Substitutions in an antibody Fv designed against a NifU domain protein

The target is the NIF system FeS cluster assembly NifU C-terminal domain-containing protein from Candidatus Komeilibacteria.

Target sequence: MKKKIESILARIRPALNFDGGDIELIKIDAKNRAVFIRFTGMCSHCSISEITLKHLVEREIKRSFPSIATIVAVS

Starting Fv, with heavy and light chains each numbered sequentially: VH: EVQLQQSGAEIVRSGASVKLSCAASGFTLSRAVVHWVKQRPEQGLEWIGWIVPLLDIEAYAPKFQGKATMTADTSSNTAYLQLSRLTSEDTAVYFCNGRRIFLKRPYIDYWGQGTTLTVSS VL: DVLMTQTPLSLPVSLGDQASISCRSSQSLVYSNGTNALEWYLQKPGQSPKLLIYKASIRFSGVPDRFSGSGSGTDFTLKISRVEAEDLGVYYCFQLVQDPATFGGGTKLEIK

Backbone model:
């Protein structure tokens, strides 16, 4: 699970790095069926694009692991 | 100057397909989220979907699944919206909207001028 | 889908009046970082929509300070402190917090 989720994040990481951002896997909470991620470099003027990217990541993770209930983007 | 230039008005027969374009200048689509929006005559705005050209990823609103196909060509800096099996319900103005995908900076929001599509029976 | 309900549908005003437009969402528009990700657009006749307010309350670049947004969660308000002729058109609220993104039905601001 962790390795596949990291590969999903790695697909978008180069685009984030271009603008000085990044994305991290924080933890997988198997008990609550939740995956925690963090976008970095998204400052106080955090764009709607972070929300869109979170939805993209969420769809890709759930496609690979339908049992995951939620993806949480932490600050 | 940033500009999203959409293709000209189209009159197309029912049952056919059409491909609308949204060409960017002063703005790189490969680093954008491009939204498409529909507006039927005398009606409100409907969100069709978004595409992220750099990642080759898109999502559609449920009502446009199977109707609309969004693509982009980063070499020509142009986004496309294809509409299939056209009916009178597809007669509308279609807008493209571009936003920067990855920002540490102030919000960016650019709109094309719209393309009028008329579907004749 | 998140339903976005705008009231009123039509708002006739005199120049110089204050105008107030409501947008209510069927689900919370609070993103995980605490942001109320609600946008307001103005569409003038024959034009594309133009962004006025994002994150519920932040004016977009070049938008006059007579425009202000407020609200949180599911209830949002756009206010125009002194309506000018250039403010006429249809106002839309918009959300992208929930997939799919959705617009409100619109509020037409017109001069009496």
């Amino acid at each position: 699970m962790k390795k596949k989720i990291e590969s999903i994040l790695a697909r978008i990481r180069p685009a984030l790095n271009f603008d000085g951002g990044d994305i991290e896997l924080i933890k997988i909470d198997a008990k609550n069926r939740a995956v925690f991620i963090r976008f970095t470099g998204m400052c106080s003027h955090c764009s709607i694009s972070e929300i869109t990217l979170k939805h993209l990541v969420e769809r890709e993770i759930k496609r690979s692991f339908p049992s995951i209930a939620t993806i949480v983007a932490v600050s | 100057e940033v500009q999203l230039q959409q293709s000209g008005a189209e009159i197309v027969r029912s049952g056919a397909s059409v491909k609308l374009s949204c060409a960017a200048s002063g703005f790189t689509l490969s680093r954008a989220v491009v939204h498409w929006v529909k507006q039927r005559p005398e009606q409100g705005l409907e969100w069709i979907g978004w595409i992220v050209p750099l990642l080759d990823i898109e999502a559609y609103a449920p009502k446009f699944q199977g109707k609309a196909t969004m693509t982009a060509d980063t070499s020509s800096n142009t986004a496309y919206l294809q509409l299939s099996r056209l009916t009178s319900e597809d007669t509308a103005v279609y807008f493209c909207n571009g936003r920067r995908i990855f920002l540490k900076r102030p919000y960016i929001d650019y709109w094309g001028q719209g393309t009028t599509l008329t579907v004749s029976s | 889908d998140v339903l976005m309900t705008q009231t009123p549908l039509s708002l006739p005003v005199s120049l110089g009046d204050q105008a107030s437009i409501s947008c209510r969402s069927s689900q919370s528009l609070v993103y995980s970082n605490g942001t109320n990700a609600l946008e307001w657009y103005l569409q003038k006749p024959g034009q594309s929509p133009k962004l006025l307010i994002y994150k519920a309350s932040i004016r977009f670049s070049g938008v006059p300070d007579r425009f202000s947004g407020s609200g949180s969660g599911t209830d949002f308000t756009l206010k125009i402190s002194r309506v000018e002729a250039e403010d006429l058109g249809v106002y839309y609220c918009f959300q992208l917090v929930q997939d799919p993104a959705t617009f409100g039905g619109g509020t037409k601001l017109e001069i009496k």

All structures and binding effects described here are predicted by computation rather than measured.

Trial 1. Is it worth making heavy V33N and light S32L in the starting design?

Result: Probably not; binding is predicted to fall. Heavy Val33 in CDR-H1 rests against target Thr52, and light Ser32 in CDR-L1 hydrogen-bonds to the backbone of target Ala73. The variant cannot be placed reliably, so its contacts are unknown. Either making a nonpolar contact polar or removing the serine hydroxyl could be costly. The starting design remains the current lead.

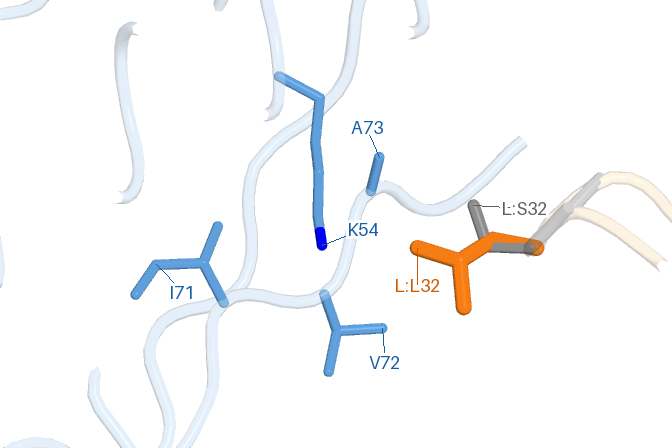
Light S32L, laid onto the earlier pose near target Lys54 and Ala73, with the old side chain gray, the new one orange and target residues blue. Dashes in these pictures mark polar contacts in a single prediction; only those that persist from model to model count as bonds in the text.

Trial 2. Does heavy F102L with light Y31D do anything to binding?

Result: Yes, it weakens predicted binding. Heavy Phe102 in CDR-H3 lies against target Ala15, Leu16 and Asp19, while light Tyr31 in CDR-L1 hydrogen-bonds to target Glu50 and touches Ile51. No dependable pose emerges for the variant. Leucine offers less surface, and aspartate might repel the target glutamate, but the two effects cannot be separated.

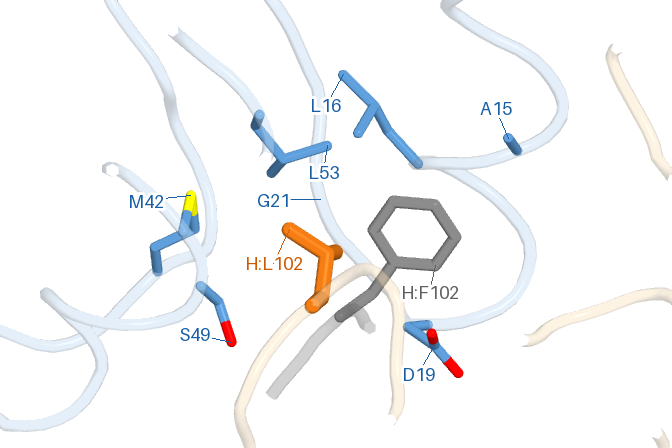
Heavy F102L beside target Ala15, Leu16, Asp19 and Leu53.

Trial 3. True or false: heavy F102M with light S32F makes the Fv a weaker binder.

Result: True, it is predicted to become weaker, and its position on the target is uncertain. Flexible methionine replaces the flat ring beside target Ala15 and Leu16, while a bulky phenylalanine replaces the small serine bonded to target Ala73. Either change in shape could spoil the fit.

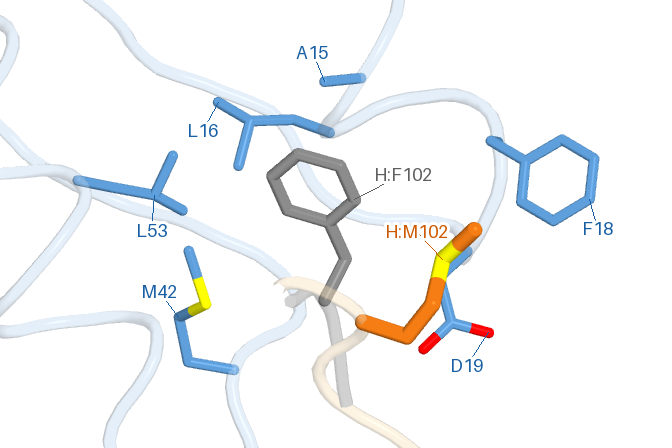
Heavy F102M near target Ala15, Leu16, Phe18 and Asp19.

Trial 4. Should heavy R31V with light Y31F be considered a downgrade from the current lead?

Result: Yes, a predicted downgrade. Heavy Arg31 in CDR-H1 leans on target Phe18 and forms a salt bridge with Asp19, which valine cannot do. Phenylalanine at light 31 keeps the ring but has no hydroxyl to offer target Glu50. Lost polar contacts are a plausible cause, though there is no trustworthy pose to confirm it.

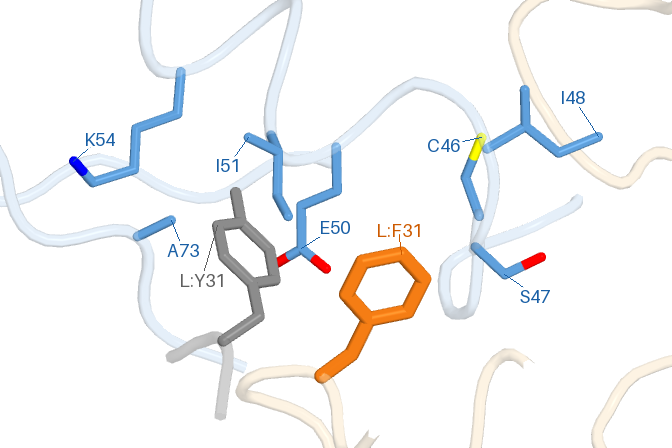
Light Y31F beside target Glu50, Ile51 and Lys54.

Trial 5. If heavy I57F and light N33T were adopted, would they be worth keeping?

Result: Yes, predicted binding improves, and this variant becomes the current lead. In CDR-H2, heavy Ile57 touches only target Leu56, whereas phenylalanine also reaches Arg59. In CDR-L1, light Asn33 grazes target Ser75, and threonine settles against it. Target Leu56 exchanges its contact with heavy Trp50 for one with heavy Leu55, and light Leu96 picks up target Ile51. Fuller packing probably explains the gain, but neither substitution can claim it alone.

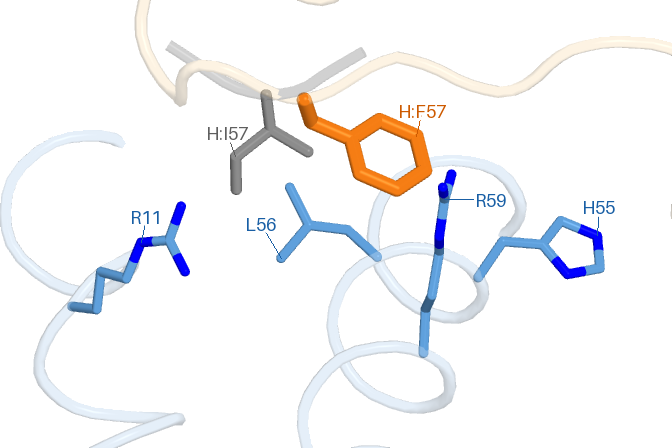
Heavy I57F with target His55, Leu56 and Arg59.

Trial 6. Heavy F102R plus heavy K104Y: good idea or bad idea for binding?

Result: Bad idea; computed binding drops, and no clear binding mode remains. Arginine brings a charge to the spot where heavy Phe102 covers the nonpolar target residues Ala15 and Leu16, and nearby Asp19 may not compensate. Tyrosine may also fit poorly where slender heavy Lys104 lies along target Gly20 and Gly41.

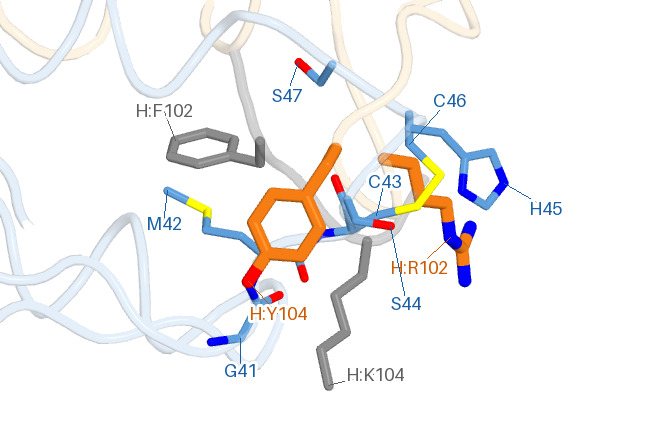
Heavy K104Y and F102R, laid onto the earlier pose, with target Gly41 through Ser47.

Trial 7. Is light Y31W worth making on its own?

Result: Probably not; a loss of binding is predicted. Light Tyr31 hydrogen-bonds to target Glu50 and nestles among Ile51, Lys54 and Ala73. The tryptophan variant has no reliable placement. Because this is a single substitution, it suggests that an aromatic ring is not enough and that tyrosine's size or hydroxyl matters.

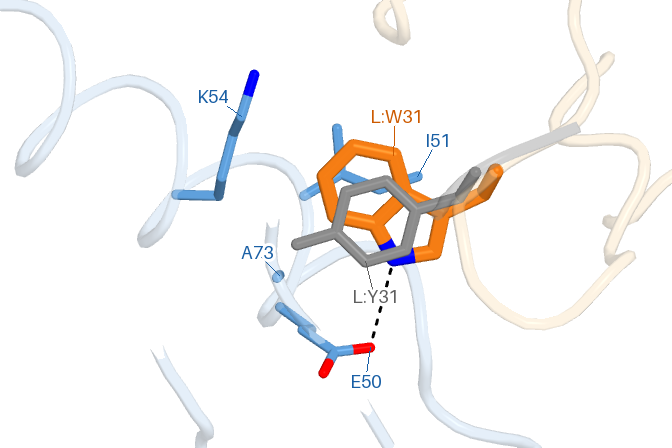
Light Y31W among target Glu50, Ile51, Lys54 and Ala73.

Trial 8. Does light V97Y affect binding at all?

Result: Yes, it is expected to weaken it. Light Val97 in CDR-L3 hydrogen-bonds to target His55 through its backbone, which tyrosine could in principle also do. That contact does not explain the loss, and the variant's pose is unresolved. The large ring may disturb how the loop sits.

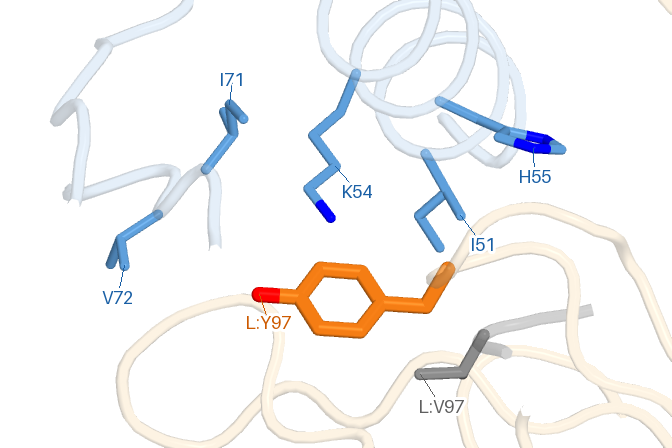
Light V97Y near target Ile51, Lys54 and His55.

Trial 9. True or false: heavy L55G weakens binding to the target.

Result: True, according to the prediction. Heavy Leu55 in CDR-H2 meets a hydrophobic patch formed by target Ile12 and Leu56. With glycine, the complex cannot be modelled with confidence. Removing the side chain probably leaves the patch uncovered and may also loosen the loop.

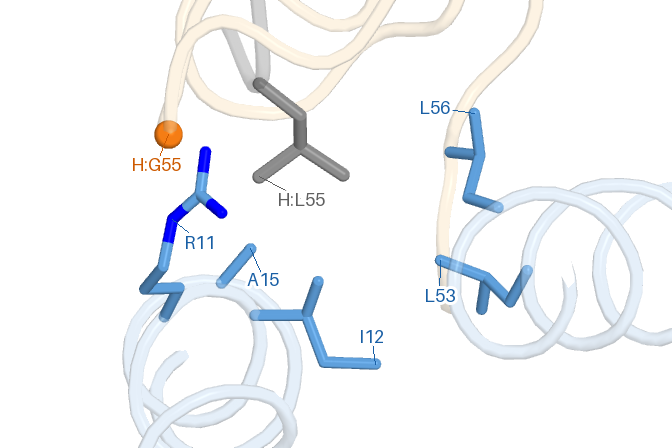
Heavy L55G beside target Arg11, Ile12 and Leu56.

Trial 10. Is heavy I101L with light S32D a downgrade from the current lead?

Result: No, it is a predicted upgrade, and both substitutions are carried forward. Heavy Leu101 in CDR-H3 keeps isoleucine's contact with target Leu53 and adds a backbone hydrogen bond to Ser49. Light Asp32 retains serine's bond to the backbone of target Ala73, sits against that residue and forms a salt bridge with Lys54. A small acid seems to suit this site better than leucine or phenylalanine, although each is tested only alongside another substitution.

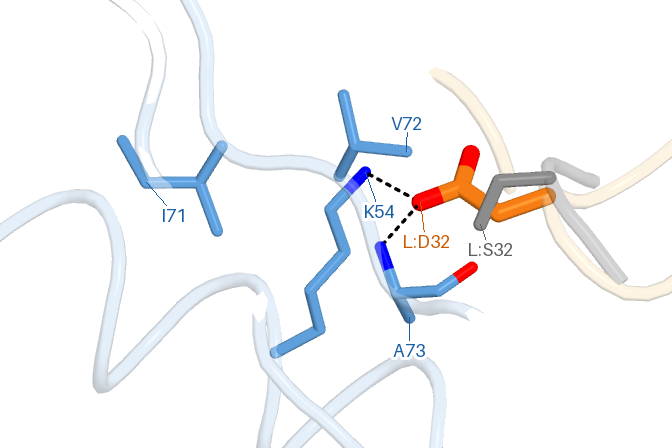
Light S32D with target Lys54, Val72 and Ala73.

Trial 11. Would light E39T be worth keeping for binding purposes?

Result: Not especially; predicted binding barely changes, and the current lead stands. Light Glu39 only brushes target Ile48, and threonine makes no lasting contact. Elsewhere, the backbone of heavy Asp56 gains a hydrogen bond to target Arg11, while heavy Tyr107 leaves target Ser47. So marginal a position seems to have little to lose.

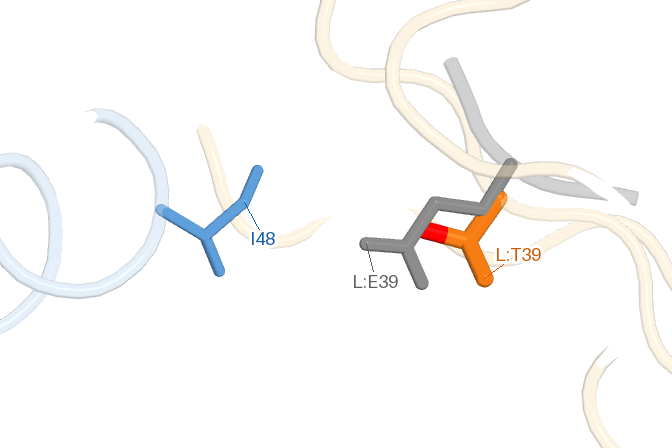
Light E39T near target Ile48.

Trial 12. Heavy L103S plus light Y31R: good idea or bad idea?

Result: Bad idea; predicted binding drops sharply, with no credible pose. Heavy Leu103 in CDR-H3 contacts target Leu16, Met42 and Glu50, a partly hydrophobic surface that serine would cover poorly. Arginine at light 31 might pair with target Glu50, but it gives up tyrosine's ring against Ile51 and brings a positive charge near Lys54. Either substitution, or both, could account for the large loss.

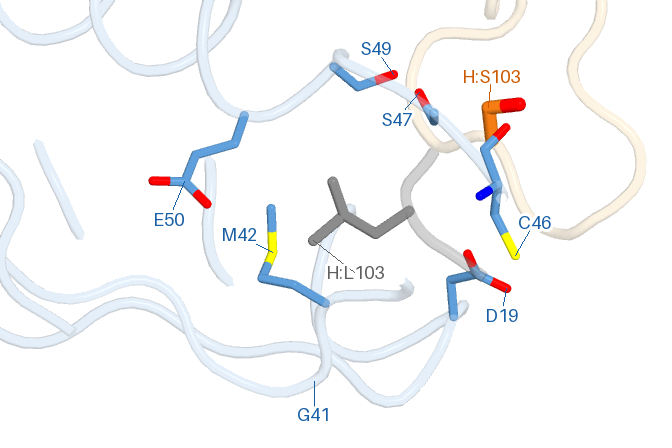
Heavy L103S, laid onto the earlier pose, near target Met42, Cys46 and Glu50.

Trial 13. Is heavy R105P worth making?

Result: Not for binding; no real change is expected, and it is not kept. Heavy Arg105 in CDR-H3 forms a salt bridge with target Asp19, whereas proline has no stable contact. Heavy Arg100 takes up a bridge to the same aspartate, which may offset the loss. Nearby packing also shifts, with heavy Tyr107 moving from target Ser47 and Ile48 to His45.

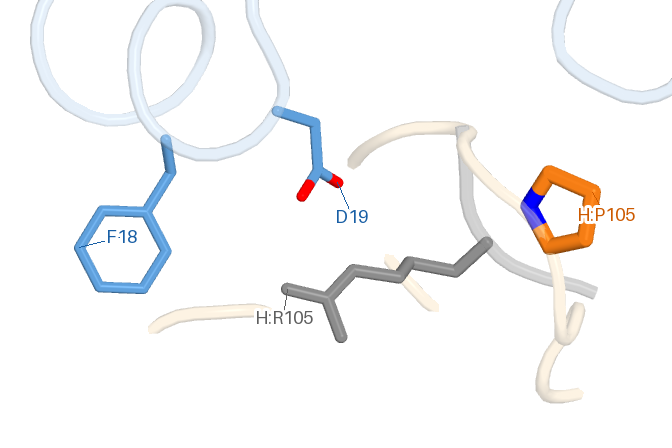
Heavy R105P beside target Phe18 and Asp19.

Trial 14. Does heavy L101D with heavy Y107F do anything to binding?

Result: Not really; the pair is predicted to be neutral and is not adopted. Aspartate gives up leucine's contact with target Leu53 but lies against Cys46, Ile48 and Ser49, adding hydrogen bonds to the last two. Heavy Phe107 keeps tyrosine's contact with target Ile48 and loses Ser47. Heavy Phe102 and Leu103 also part from target Ala15 and Leu16, respectively. New polar bonds appear to balance lost hydrophobic packing.

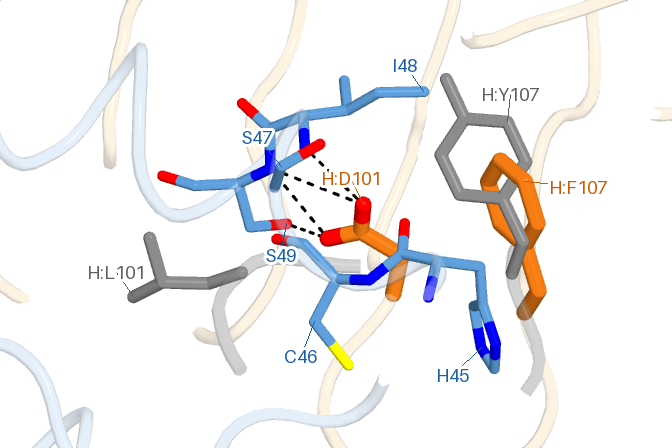
Heavy L101D and Y107F, with the old binder laid onto the new pose, beside target His45 through Ser49.

Trial 15. True or false: light L96I makes the Fv a weaker binder.

Result: False; it is predicted to bind more strongly and becomes the current lead. This CDR-L3 residue keeps its contact with target Ile51 and its backbone hydrogen bond to His55, but loses Ile48. Heavy Phe102 gains target Leu16 and Leu53, and heavy Asp56 bonds to target Arg11. Meanwhile heavy Leu103 loses target Leu16 and Met42, and heavy Arg105 loses its salt bridge. These mixed changes do not clearly explain the gain.

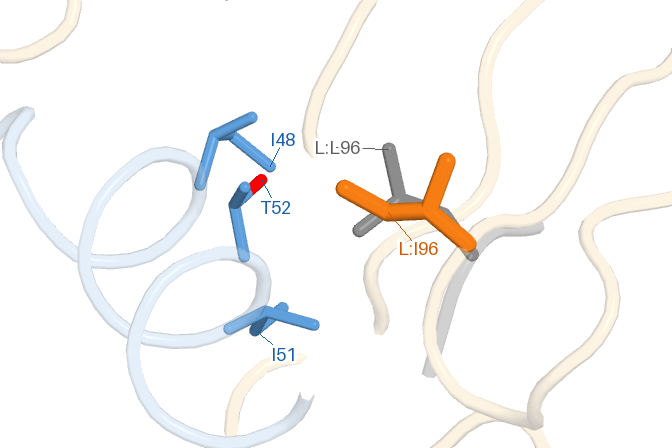
Light L96I with target Ile48, Ile51 and Thr52.

Trial 16. Should heavy F57I with light T33M count as a downgrade?

Result: Yes, a large predicted downgrade. Heavy Phe57 spans target Leu56, Arg59 and Glu60; isoleucine keeps Leu56 and touches Arg11 but loses the others. Light Thr33 skims target Glu50, Ala73 and Ser75, while methionine finds no consistent partner. The salt bridge from light Asp32 to target Lys54 disappears too, as do backbone hydrogen bonds to target Arg11. This agrees with trial 5, though again the two positions change together.

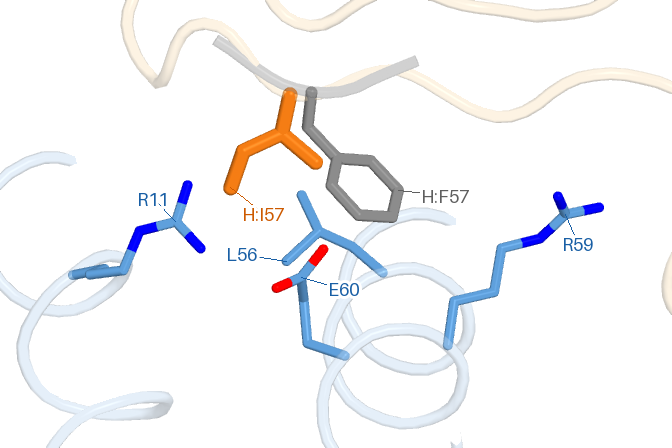
Heavy F57I near target Arg11, Leu56, Arg59 and Glu60.

Trial 17. If light D99L were adopted, would it be worth keeping?

Result: Yes, modelled binding improves, and it joins the current lead. Light Asp99 in CDR-L3 touches target His55 and forms a salt bridge with Arg59; leucine keeps only the histidine contact. Heavy Phe57 now also reaches target His55, light Asp32 presses against target Lys54, and light Ile96 regains target Ile48. Closer packing seems to outweigh the loss of the bridge and of backbone hydrogen bonds to target Arg11.

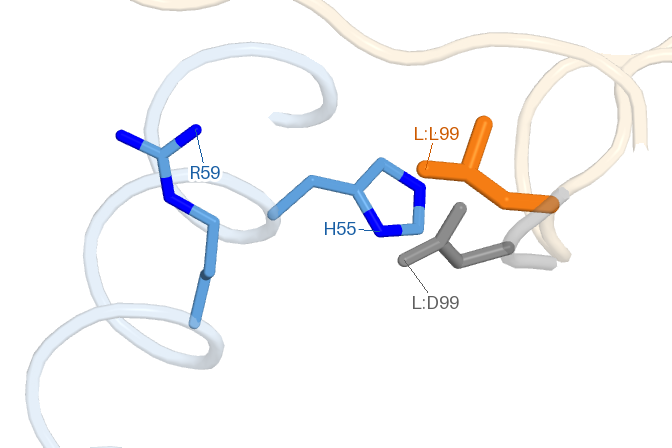
Light D99L beside target His55 and Arg59.

Trial 18. Heavy L103P: good idea or bad idea for binding?

Result: Neither, really. Predicted binding holds steady, and leucine stays. Proline touches target Met42 and Cys46 just as leucine does, which suggests that a compact nonpolar side chain is enough here and that the loop tolerates a stiffer backbone.

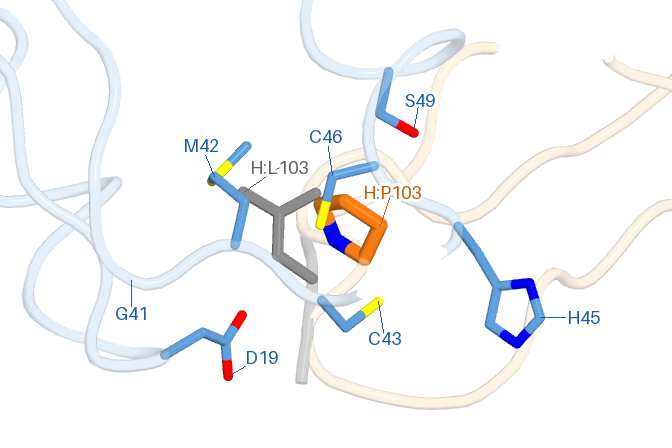
Heavy L103P near target Met42, Cys43 and Cys46.

The best design overall comes from trial 17 and is predicted to bind far better than the start. It carries heavy I57F and I101L with light S32D, N33T, L96I and D99L, and its interface is modelled with confidence.

Final sequence: VH: EVQLQQSGAEIVRSGASVKLSCAASGFTLSRAVVHWVKQRPEQGLEWIGWIVPLLDFEAYAPKFQGKATMTADTSSNTAYLQLSRLTSEDTAVYFCNGRRLFLKRPYIDYWGQGTTLTVSS VL: DVLMTQTPLSLPVSLGDQASISCRSSQSLVYDTGTNALEWYLQKPGQSPKLLIYKASIRFSGVPDRFSGSGSGTDFTLKISRVEAEDLGVYYCFQIVQLPATFGGGTKLEIK

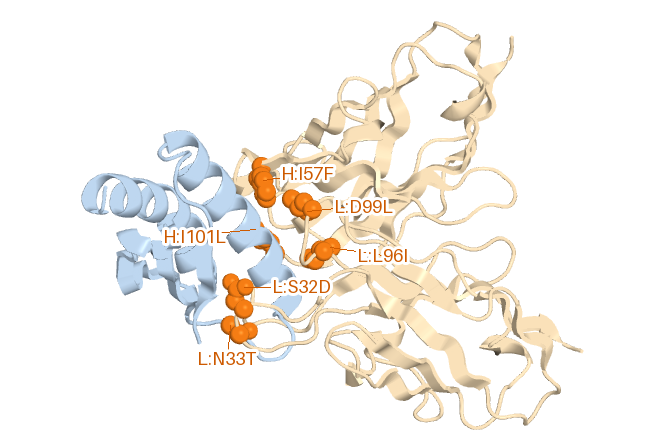
The whole final complex, with the target pale blue, the binder pale orange and the side chains that differ from the start as orange spheres.

The predictions favor a binder that covers the target's helices with nonpolar side chains. In the heavy chain, that means Phe102 over target Ala15 and Leu16, Leu55 against target Leu56, and Phe57 across target His55, Leu56 and Arg59. Heavy Leu101 meets target Leu53, although aspartate offers a comparable polar alternative when paired with heavy Y107F. Leucine or proline serves at heavy 103. In the light chain, isoleucine is preferred at 96, beside target Ile51, and leucine at 99, beside target His55; these are the gains traceable to single substitutions.

Around this packing, the predictions favor well-matched polar groups: light Tyr31 bonded to target Glu50, and light Asp32 paired with target Lys54 and the Ala73 backbone, with small light Thr33 beside target Ser75. Backbone hydrogen bonds run from heavy Arg100 and Leu101 to target Ser49, and from light Ile96 and Val97 to target His55. Salt bridges are not all needed, since those from heavy Arg105 and light Asp99 can go without a predicted penalty.

The clearest things to avoid are tryptophan at light 31, tyrosine at light 97 and glycine at heavy 55. Evidence from paired substitutions also argues against other replacements of light Tyr31, replacing heavy Phe102, placing bulky hydrophobic residues at light 32, or putting serine at heavy 103.